Substitutions in a minibinder against a Prochlorococcus DUF1257 protein

The target is a DUF1257 domain-containing protein from Prochlorococcus.

Target sequence: MSHFSTIKTQLREAEPLIKAITQLGYEINKEEKFVKGYNGQFTAVDISMDLPEDTKVGFKWDNNSNAYELVTDLDLWKFNIPVERFISKVTQMYAYHTIISKTEDDGYQIVEQKNKNDGSIELVLTKWES

Starting binder sequence: YKKLIIEKGFPSPDGEATYRASLKSAEEAAAAGANKELLLELVSLLPDVLYRFEFEEEDEEEQ

The predicted pose of the binder on its target:
């Protein structure tokens, strides 16, 4: 019986996901694409990372939902942020990078960013059309 | 120039209401002249995230 849990997410693009993880300050393991679990078990993932307190977590593409799923052994989750809050932080930063990427493709530049107390972000973007 | 203001919130467990509100805001900004395809793409990629959009065009009026 597998000890690994999977948690669905709305994360559908690798590039903004990797940028989100990196900007949050977590280390991505590009060489080993596995999450290590209880009793020496491991499972393959597409993106593997090490969180504080030796917490192992990864993201694996799920063809059924067309999104990444978070994969971890919840019995070994020692990070002081609950897994649901971790996913929320990653998703919020992922959305930020998605906005930047898509607006830059349309010619916008960011001229102002305000991080609000409730955790929302306000971006002011401008585009010159000559 | 064109000015776009985007506010993004947290993912919401009430995703249907969030998606409809974001779409309404995107449609309002598109009516003001924003690129509708861009805004709809942003909303569709993360439908549980609440977006609010404001759009302005500024003329080049000089002295």

Every structure and every change in binding described here is a prediction, not a measurement.

What does F10K do? The binder's F10, on its first strand, rests against the target's Q92, D118 and G119.

Result: Predicted binding is about the same, and the starting design remains the running best. The lysine keeps the contact with target G119 and hydrogen bonds to the backbone of D118, which may make up for the lost ring packing.

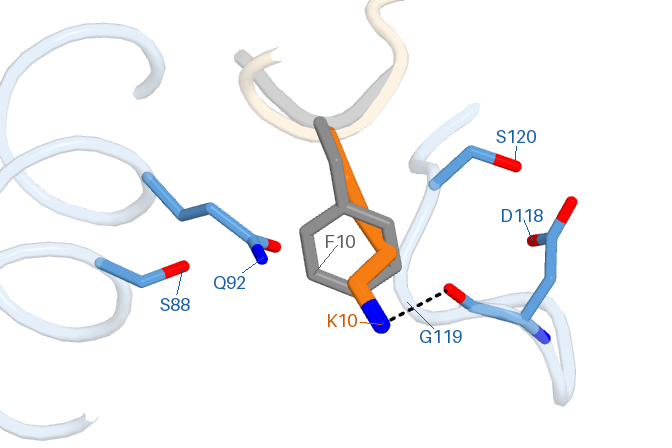
F10K near target Q92, D118 and G119, with the old side chain in gray, the new one in orange and target residues in blue. Dashes in these pictures mark polar contacts in a single prediction; the text goes by what most predictions agree on, which may be fewer bonds.

How does Y1M fare? The tyrosine opens the binder's first strand and lies against the target's T126 and W128.

Result: This variant ranks higher and becomes the running best. Methionine touches the same target residues, and small contact changes appear elsewhere. Its flexible chain may fit that surface more easily than a rigid ring, though the contacts do not clearly explain the gain.

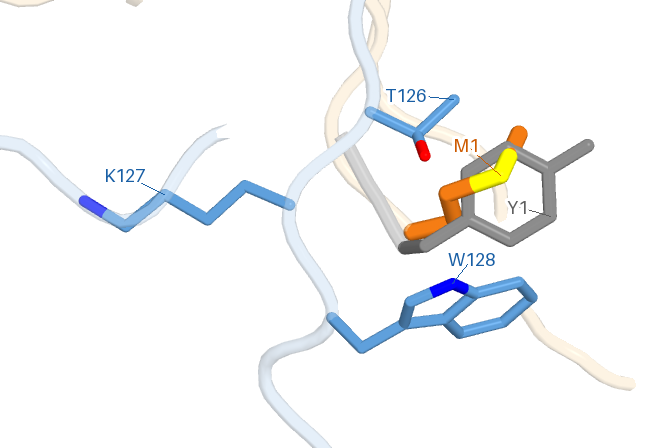
Y1M beside the target's T126, K127 and W128.

What happens with F10Y, which adds a hydroxyl to the binder ring that meets target Q92, D118 and G119?

Result: The ranking hardly moves, so F10 stays. Tyrosine retains only the packing with target G119, while the binder's K8 gains a hydrogen bond to target Q92. Taken with F10K, this suggests that the exact side chain here matters little.

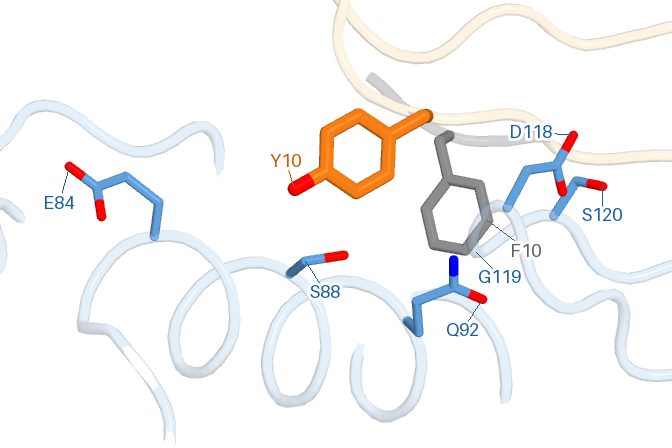
F10Y among target residues including Q92, D118 and G119.

What is the effect of L4A? In the binder's first strand, L4 packs against target Y108 and pairs with target L125 through backbone hydrogen bonding.

Result: The variant is a poorer predicted binder, and leucine is kept. The binder slips along the target strand, so that its position 4 pairs with target L123 and its K2 with target L125. Binder M1 also leaves target T126 and W128. Backbone hydrogen bonds can form in more than one alignment, and the leucine side chain probably helps select this one.

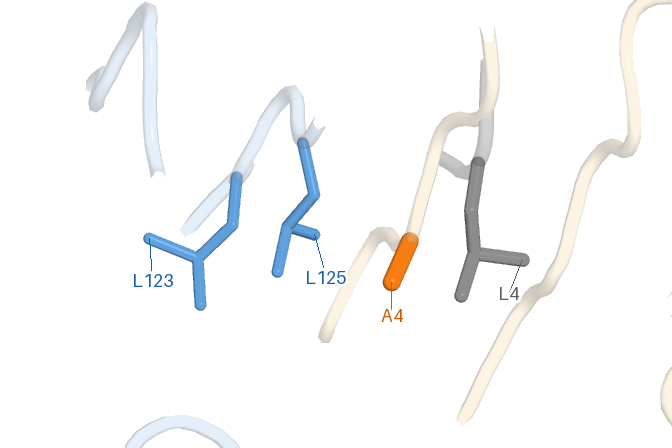
L4A with target L123 and L125, the old binder laid onto the new pose.

How does L46F compare? The leucine sits in a binder loop and contacts Y94 and A95 on a target helix.

Result: It ranks about level with the running best and is not carried forward. Phenylalanine keeps both contacts and reaches target T98, but the binder's L42 loses its own contact with that threonine. The larger ring seems to redistribute packing more than add to it.

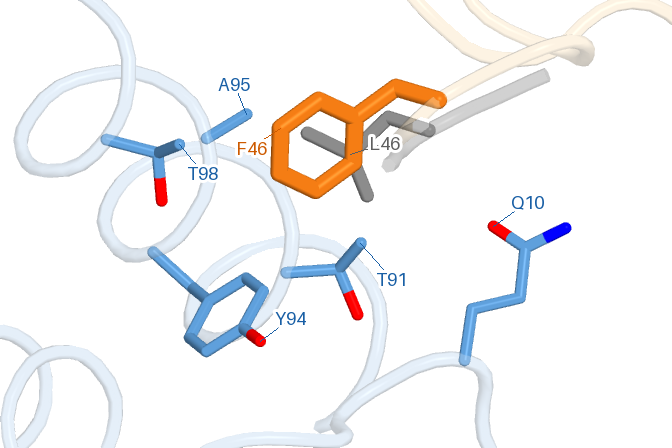
L46F next to the target's Y94, A95 and T98.

What does L4F do, putting a ring in place of the binder leucine that touches target Y108 and pairs with target L125?

Result: The calculation strongly disfavors it, and L4 stays. No reliable bound arrangement emerges, so there are no new contacts to interpret. The ring may be too bulky for the site. Since alanine also ranks lower, the position appears to need something close to leucine in size and shape.

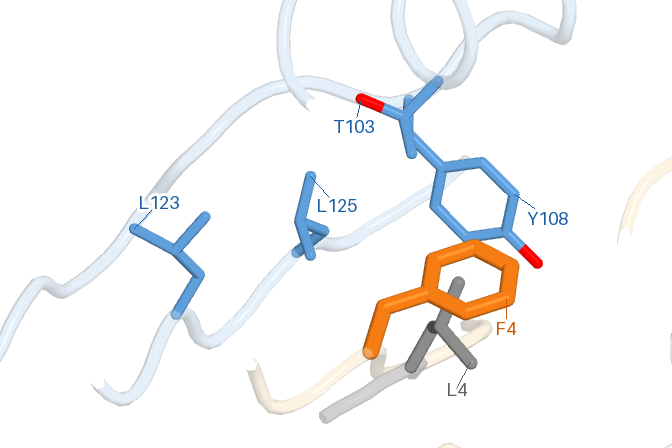
L4F laid onto the earlier design's pose, with target T103, Y108, L123 and L125.

What comes of I5H? This isoleucine of the binder's first strand lies across the target's E122 and V124.

Result: Predicted binding is essentially unchanged, and I5 is retained. Histidine still packs against target V124, though no longer against E122. The tolerance of a more polar ring suggests that this face of the strand is less demanding than the face carrying the binder's L4.

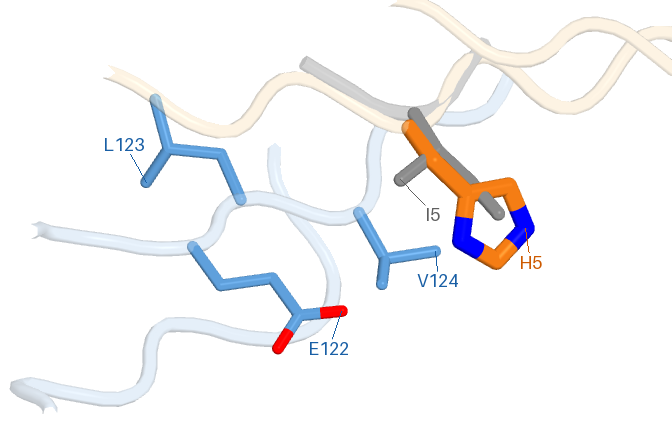
I5H opposite the target's E122, L123 and V124.

How does K8I fare? The lysine, in the binder's first strand, leans on A95 and I99 of the target helix, while its backbone pairs with target I121.

Result: The variant is expected to be a much stronger binder and becomes the running best, now carrying Y1M+K8I. Isoleucine packs against target Y96 and I99, keeps the pairing with I121, and makes a backbone hydrogen bond to Q92. This patch of the target is largely nonpolar, so the likely benefit is covering it without the cost of partly burying a charge. Isoleucine's branched shape also suits a strand.

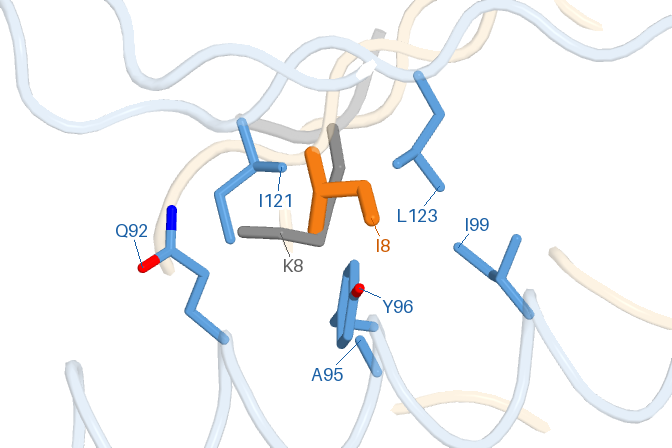
K8I surrounded by target Q92, A95, Y96, I99, I121 and L123.

What happens with L46H? In the running best, this binder loop leucine touches the target's A95, T98 and I99.

Result: The calculation has no clear preference, and leucine remains. Histidine settles against target Y94 and A95, and the binder's Y51 loses touch with target A95. With phenylalanine also tolerated, the loop seems able to rest different side chains on the helix.

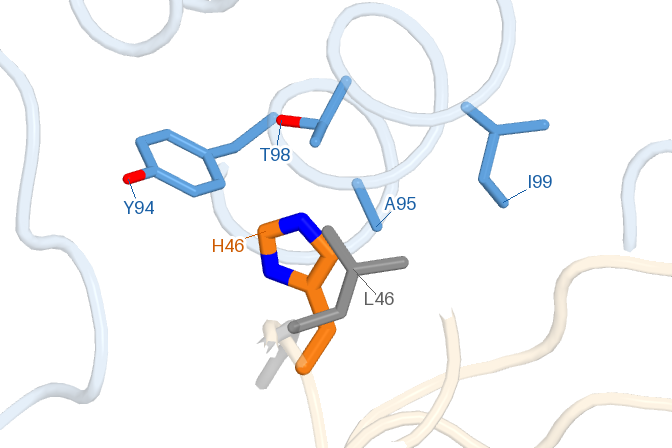
L46H alongside target Y94, A95, T98 and I99.

What is the effect of E7S? On the binder's first strand, E7 forms a salt bridge with target K116 and a hydrogen bond with S120, and sits near the target's negatively charged D118.

Result: The variant ranks about the same, so E7 stays. Serine only grazes the target. Losing the salt bridge may be balanced by relief from the nearby like charge, or the bridge may simply be worth little in competition with water.

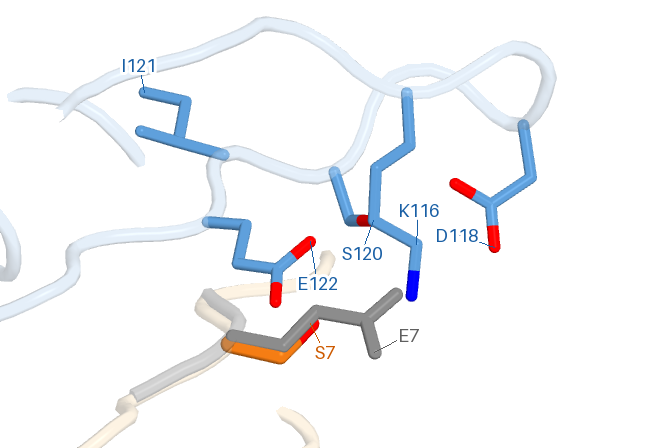
E7S facing the target's K116, D118, S120, I121 and E122.

How does F55I compare? The phenylalanine belongs to the binder's second strand and just brushes target Y108.

Result: Predicted binding holds steady, and the substitution is not kept. Isoleucine makes no lasting contact with the target. Elsewhere, binder K2 loses its pairing with target K127 and its salt bridge to E129, while binder L38 and V49 pick up target Y108 and T91, respectively. These changes may offset one another.

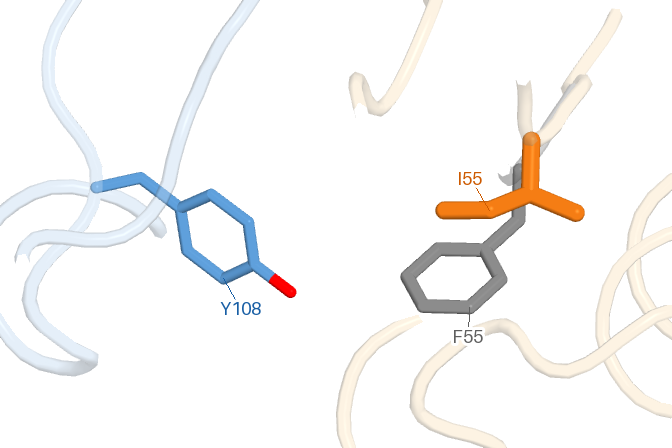
F55I shown with the target's Y108.

What does G9E do? This glycine in the binder's first strand hydrogen bonds through its backbone to target Q92.

Result: Predicted binding is far weaker, and glycine is kept. The bond to target Q92 disappears, and the new carboxylate lies close to target E122. Repulsion between the two negative charges is a plausible cause, although this variant alone cannot separate that from the loss of glycine.

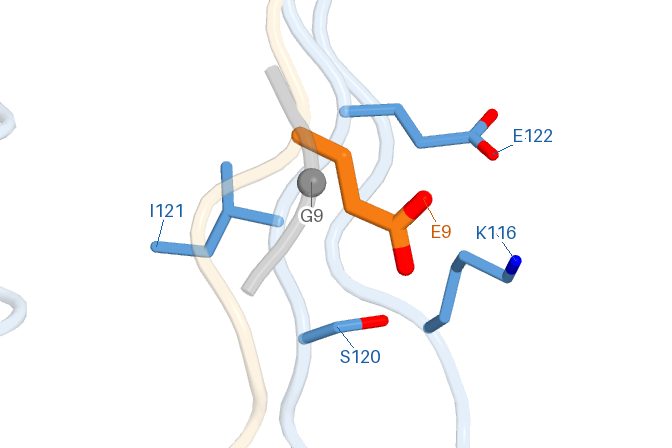
G9E near target K116, S120, I121 and E122, with the old binder laid onto the new pose.

What comes of I6S? In the middle of the binder's first strand, I6 packs against target I99 and L125 and pairs with the backbone of target L123.

Result: It ranks far lower, leaving the running best as it is. The strand slides, so that the serine pairs with target L125, binder L4 with target K127, and binder K2 with target E129. A small polar side chain cannot replace the nonpolar packing between the target's helix and strand, which probably anchors the alignment.

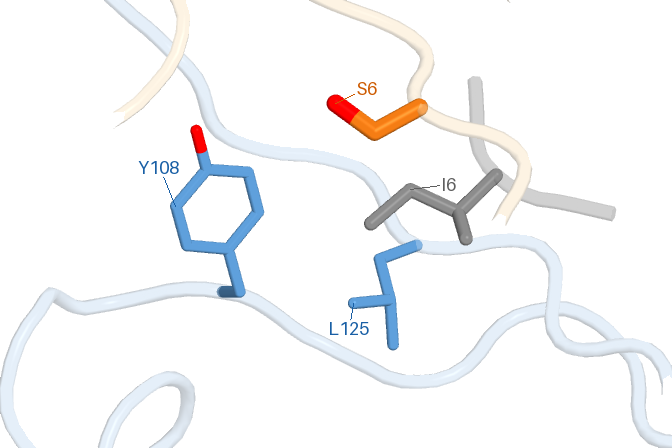
I6S with target Y108 and L125, the old binder superimposed on the new pose.

How does K2I fare? Near the start of the binder's first strand, K2 pairs with and lies against target K127, and forms a salt bridge with target E129.

Result: This is a much poorer predicted binder, so K2 stays. Isoleucine preserves the backbone pairing and touches target Y108, K127 and E129, but cannot form the salt bridge. A nonpolar side chain may be ill suited to these charged neighbors. The lost bridge alone does not explain the drop, since it also vanishes in F55I at no evident cost.

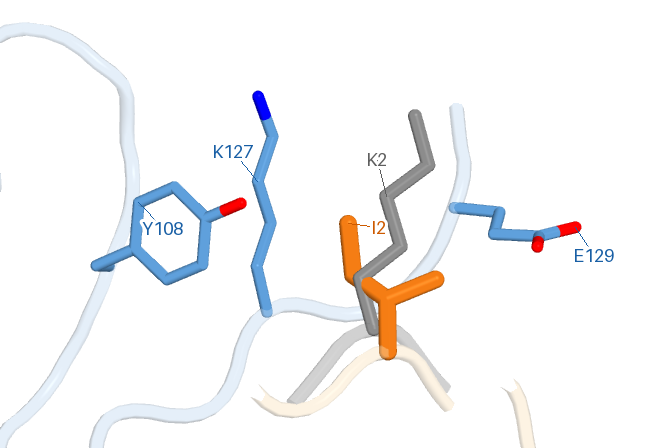
K2I beside the target's Y108, K127 and E129.

What happens with L38T? The leucine projects from the binder's second helix onto K102 and D106 of the target helix.

Result: The variant is expected to be a weaker binder and is set aside. Threonine touches and hydrogen bonds to target D106, but no longer packs against K102, and the binder's N35 loses its own hydrogen bond to target D106. The design apparently trades one polar bond for another while giving up packing. Threonine is also less suited to a helix than leucine.

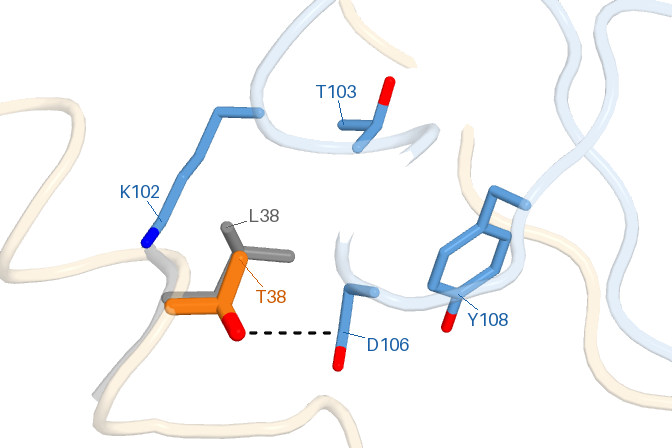
L38T opposite target K102, T103, D106 and Y108.

What is the effect of G9L, which replaces the binder glycine whose backbone bonds to target Q92?

Result: It ranks about even with the running best, and G9 remains. The hydrogen bond is lost, but leucine rests on target S120, and binder I8 and V49 gain contacts with target I121 and A95, respectively. There is evidently room for a side chain, which points to charge as the likelier trouble with G9E.

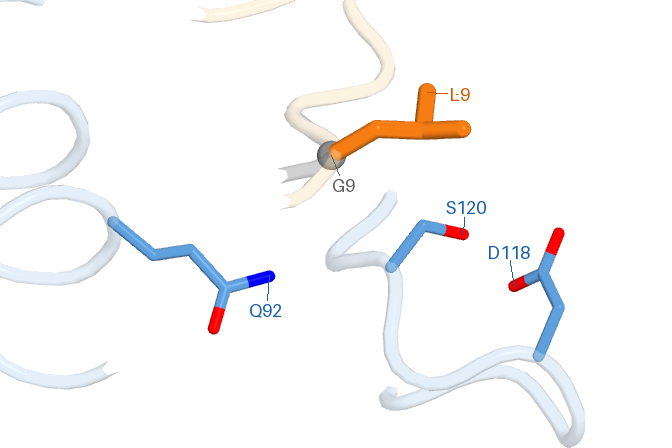
G9L near the target's Q92, D118 and S120.

How does E7Y compare? It replaces the binder glutamate that bridges to target K116, hydrogen bonds to S120 and lies near D118.

Result: There is little change in predicted binding, and E7 is retained. Tyrosine gives up those interactions and lies against target E122 instead. Acidic, small polar and aromatic side chains all rank alike here, suggesting that the interface depends little on this one.

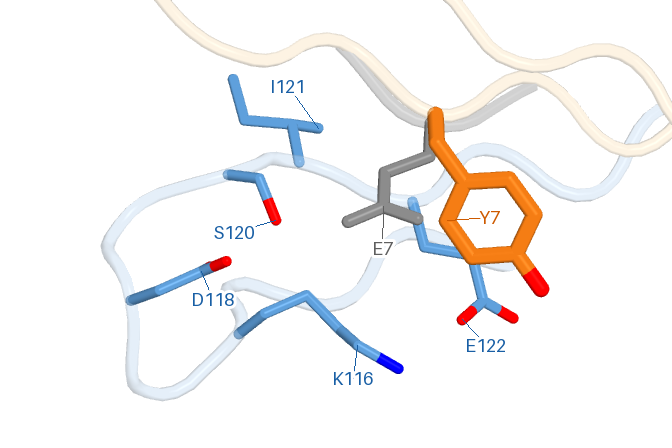
E7Y with target residues including K116, S120 and E122.

What does Y51L do? The tyrosine reaches from the binder's second strand to the target's A95 and I99.

Result: The calculation favors this variant, and Y51L joins Y1M+K8I in the running best. Leucine itself only skims target I99. However, binder L45 now packs against target T98 and K102, and binder V49 against target A95, while binder P47 leaves target Q10. The benefit may be indirect, with the smaller side chain letting its neighbors settle onto the target helix.

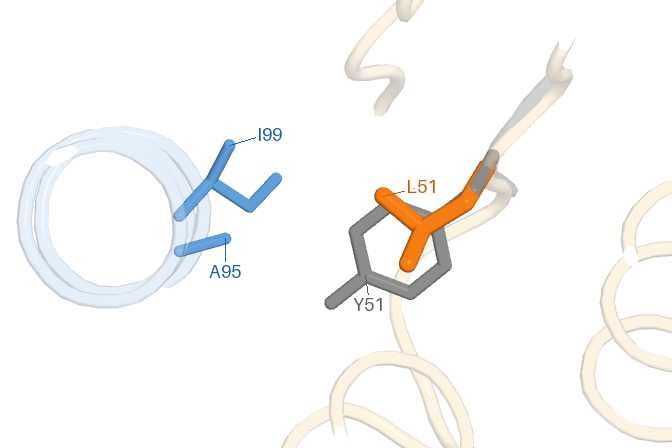
Y51L next to the target's A95 and I99.

What comes of E60I? The glutamate sits in a loop near the binder's C-terminus and touches target W128.

Result: The ranking is about the same, and E60 stays. Isoleucine has no consistent contact with the target, so the glutamate's contact probably contributes little.

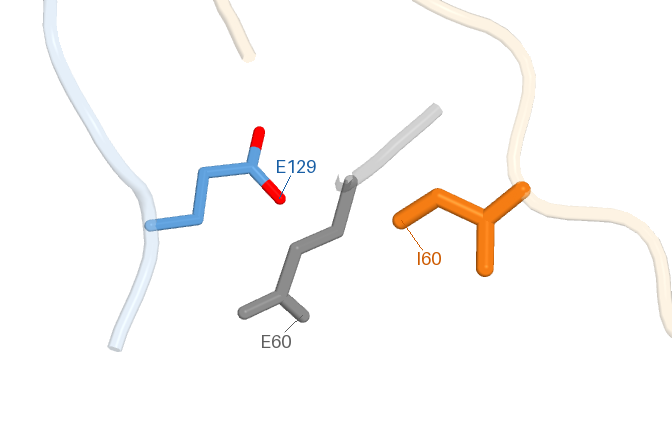
E60I and target E129, with the old binder laid onto the new pose.

The best design overall carries Y1M+K8I+Y51L. It ranks far higher than the starting design, and its interface is predicted with confidence.

Final binder sequence: MKKLIIEIGFPSPDGEATYRASLKSAEEAAAAGANKELLLELVSLLPDVLLRFEFEEEDEEEQ

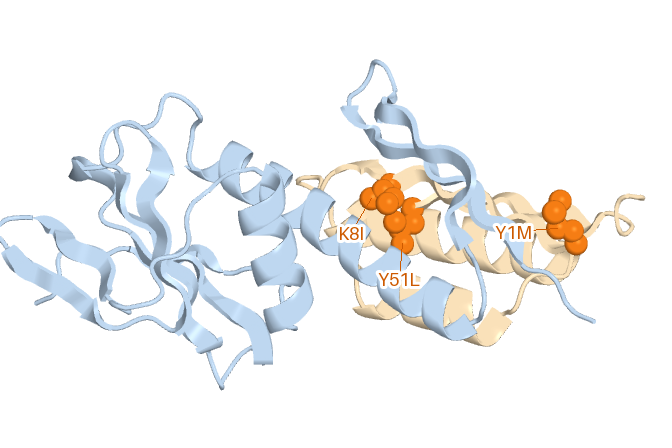
The whole final complex, with the target in pale blue, the binder in pale orange and the side chains that differ from the start as orange spheres.

What does this target want from a binder? The predictions favor a strand that pairs with the target's own, with binder positions 2, 4, 6 and 8 opposite target K127, L125, L123 and I121. Medium-sized nonpolar side chains appear to carry this interface: leucine at position 4 against target Y108, isoleucine at 6 against target I99 and L125, and isoleucine at 8 against target Y96 and I99. At the start of the binder strand, methionine is preferred to tyrosine at position 1, and lysine is strongly preferred to isoleucine at 2.

Along the target helix, the predictions favor a layer of mostly nonpolar binder side chains, including L38, L42, L45, L46 and V49, with leucine in place of tyrosine at nearby position 51. Binder positions 5, 7, 10, 46, 55 and 60 accept the substitutions tried without clear gain or loss.

The predictions disfavor shrinking binder position 4 to alanine or enlarging it to phenylalanine, putting a small polar side chain at 6 or 38, and leaving a lysine at 8 against the target's nonpolar patch. At binder position 9 they accept glycine or leucine, but weigh heavily against a glutamate near the target's E122.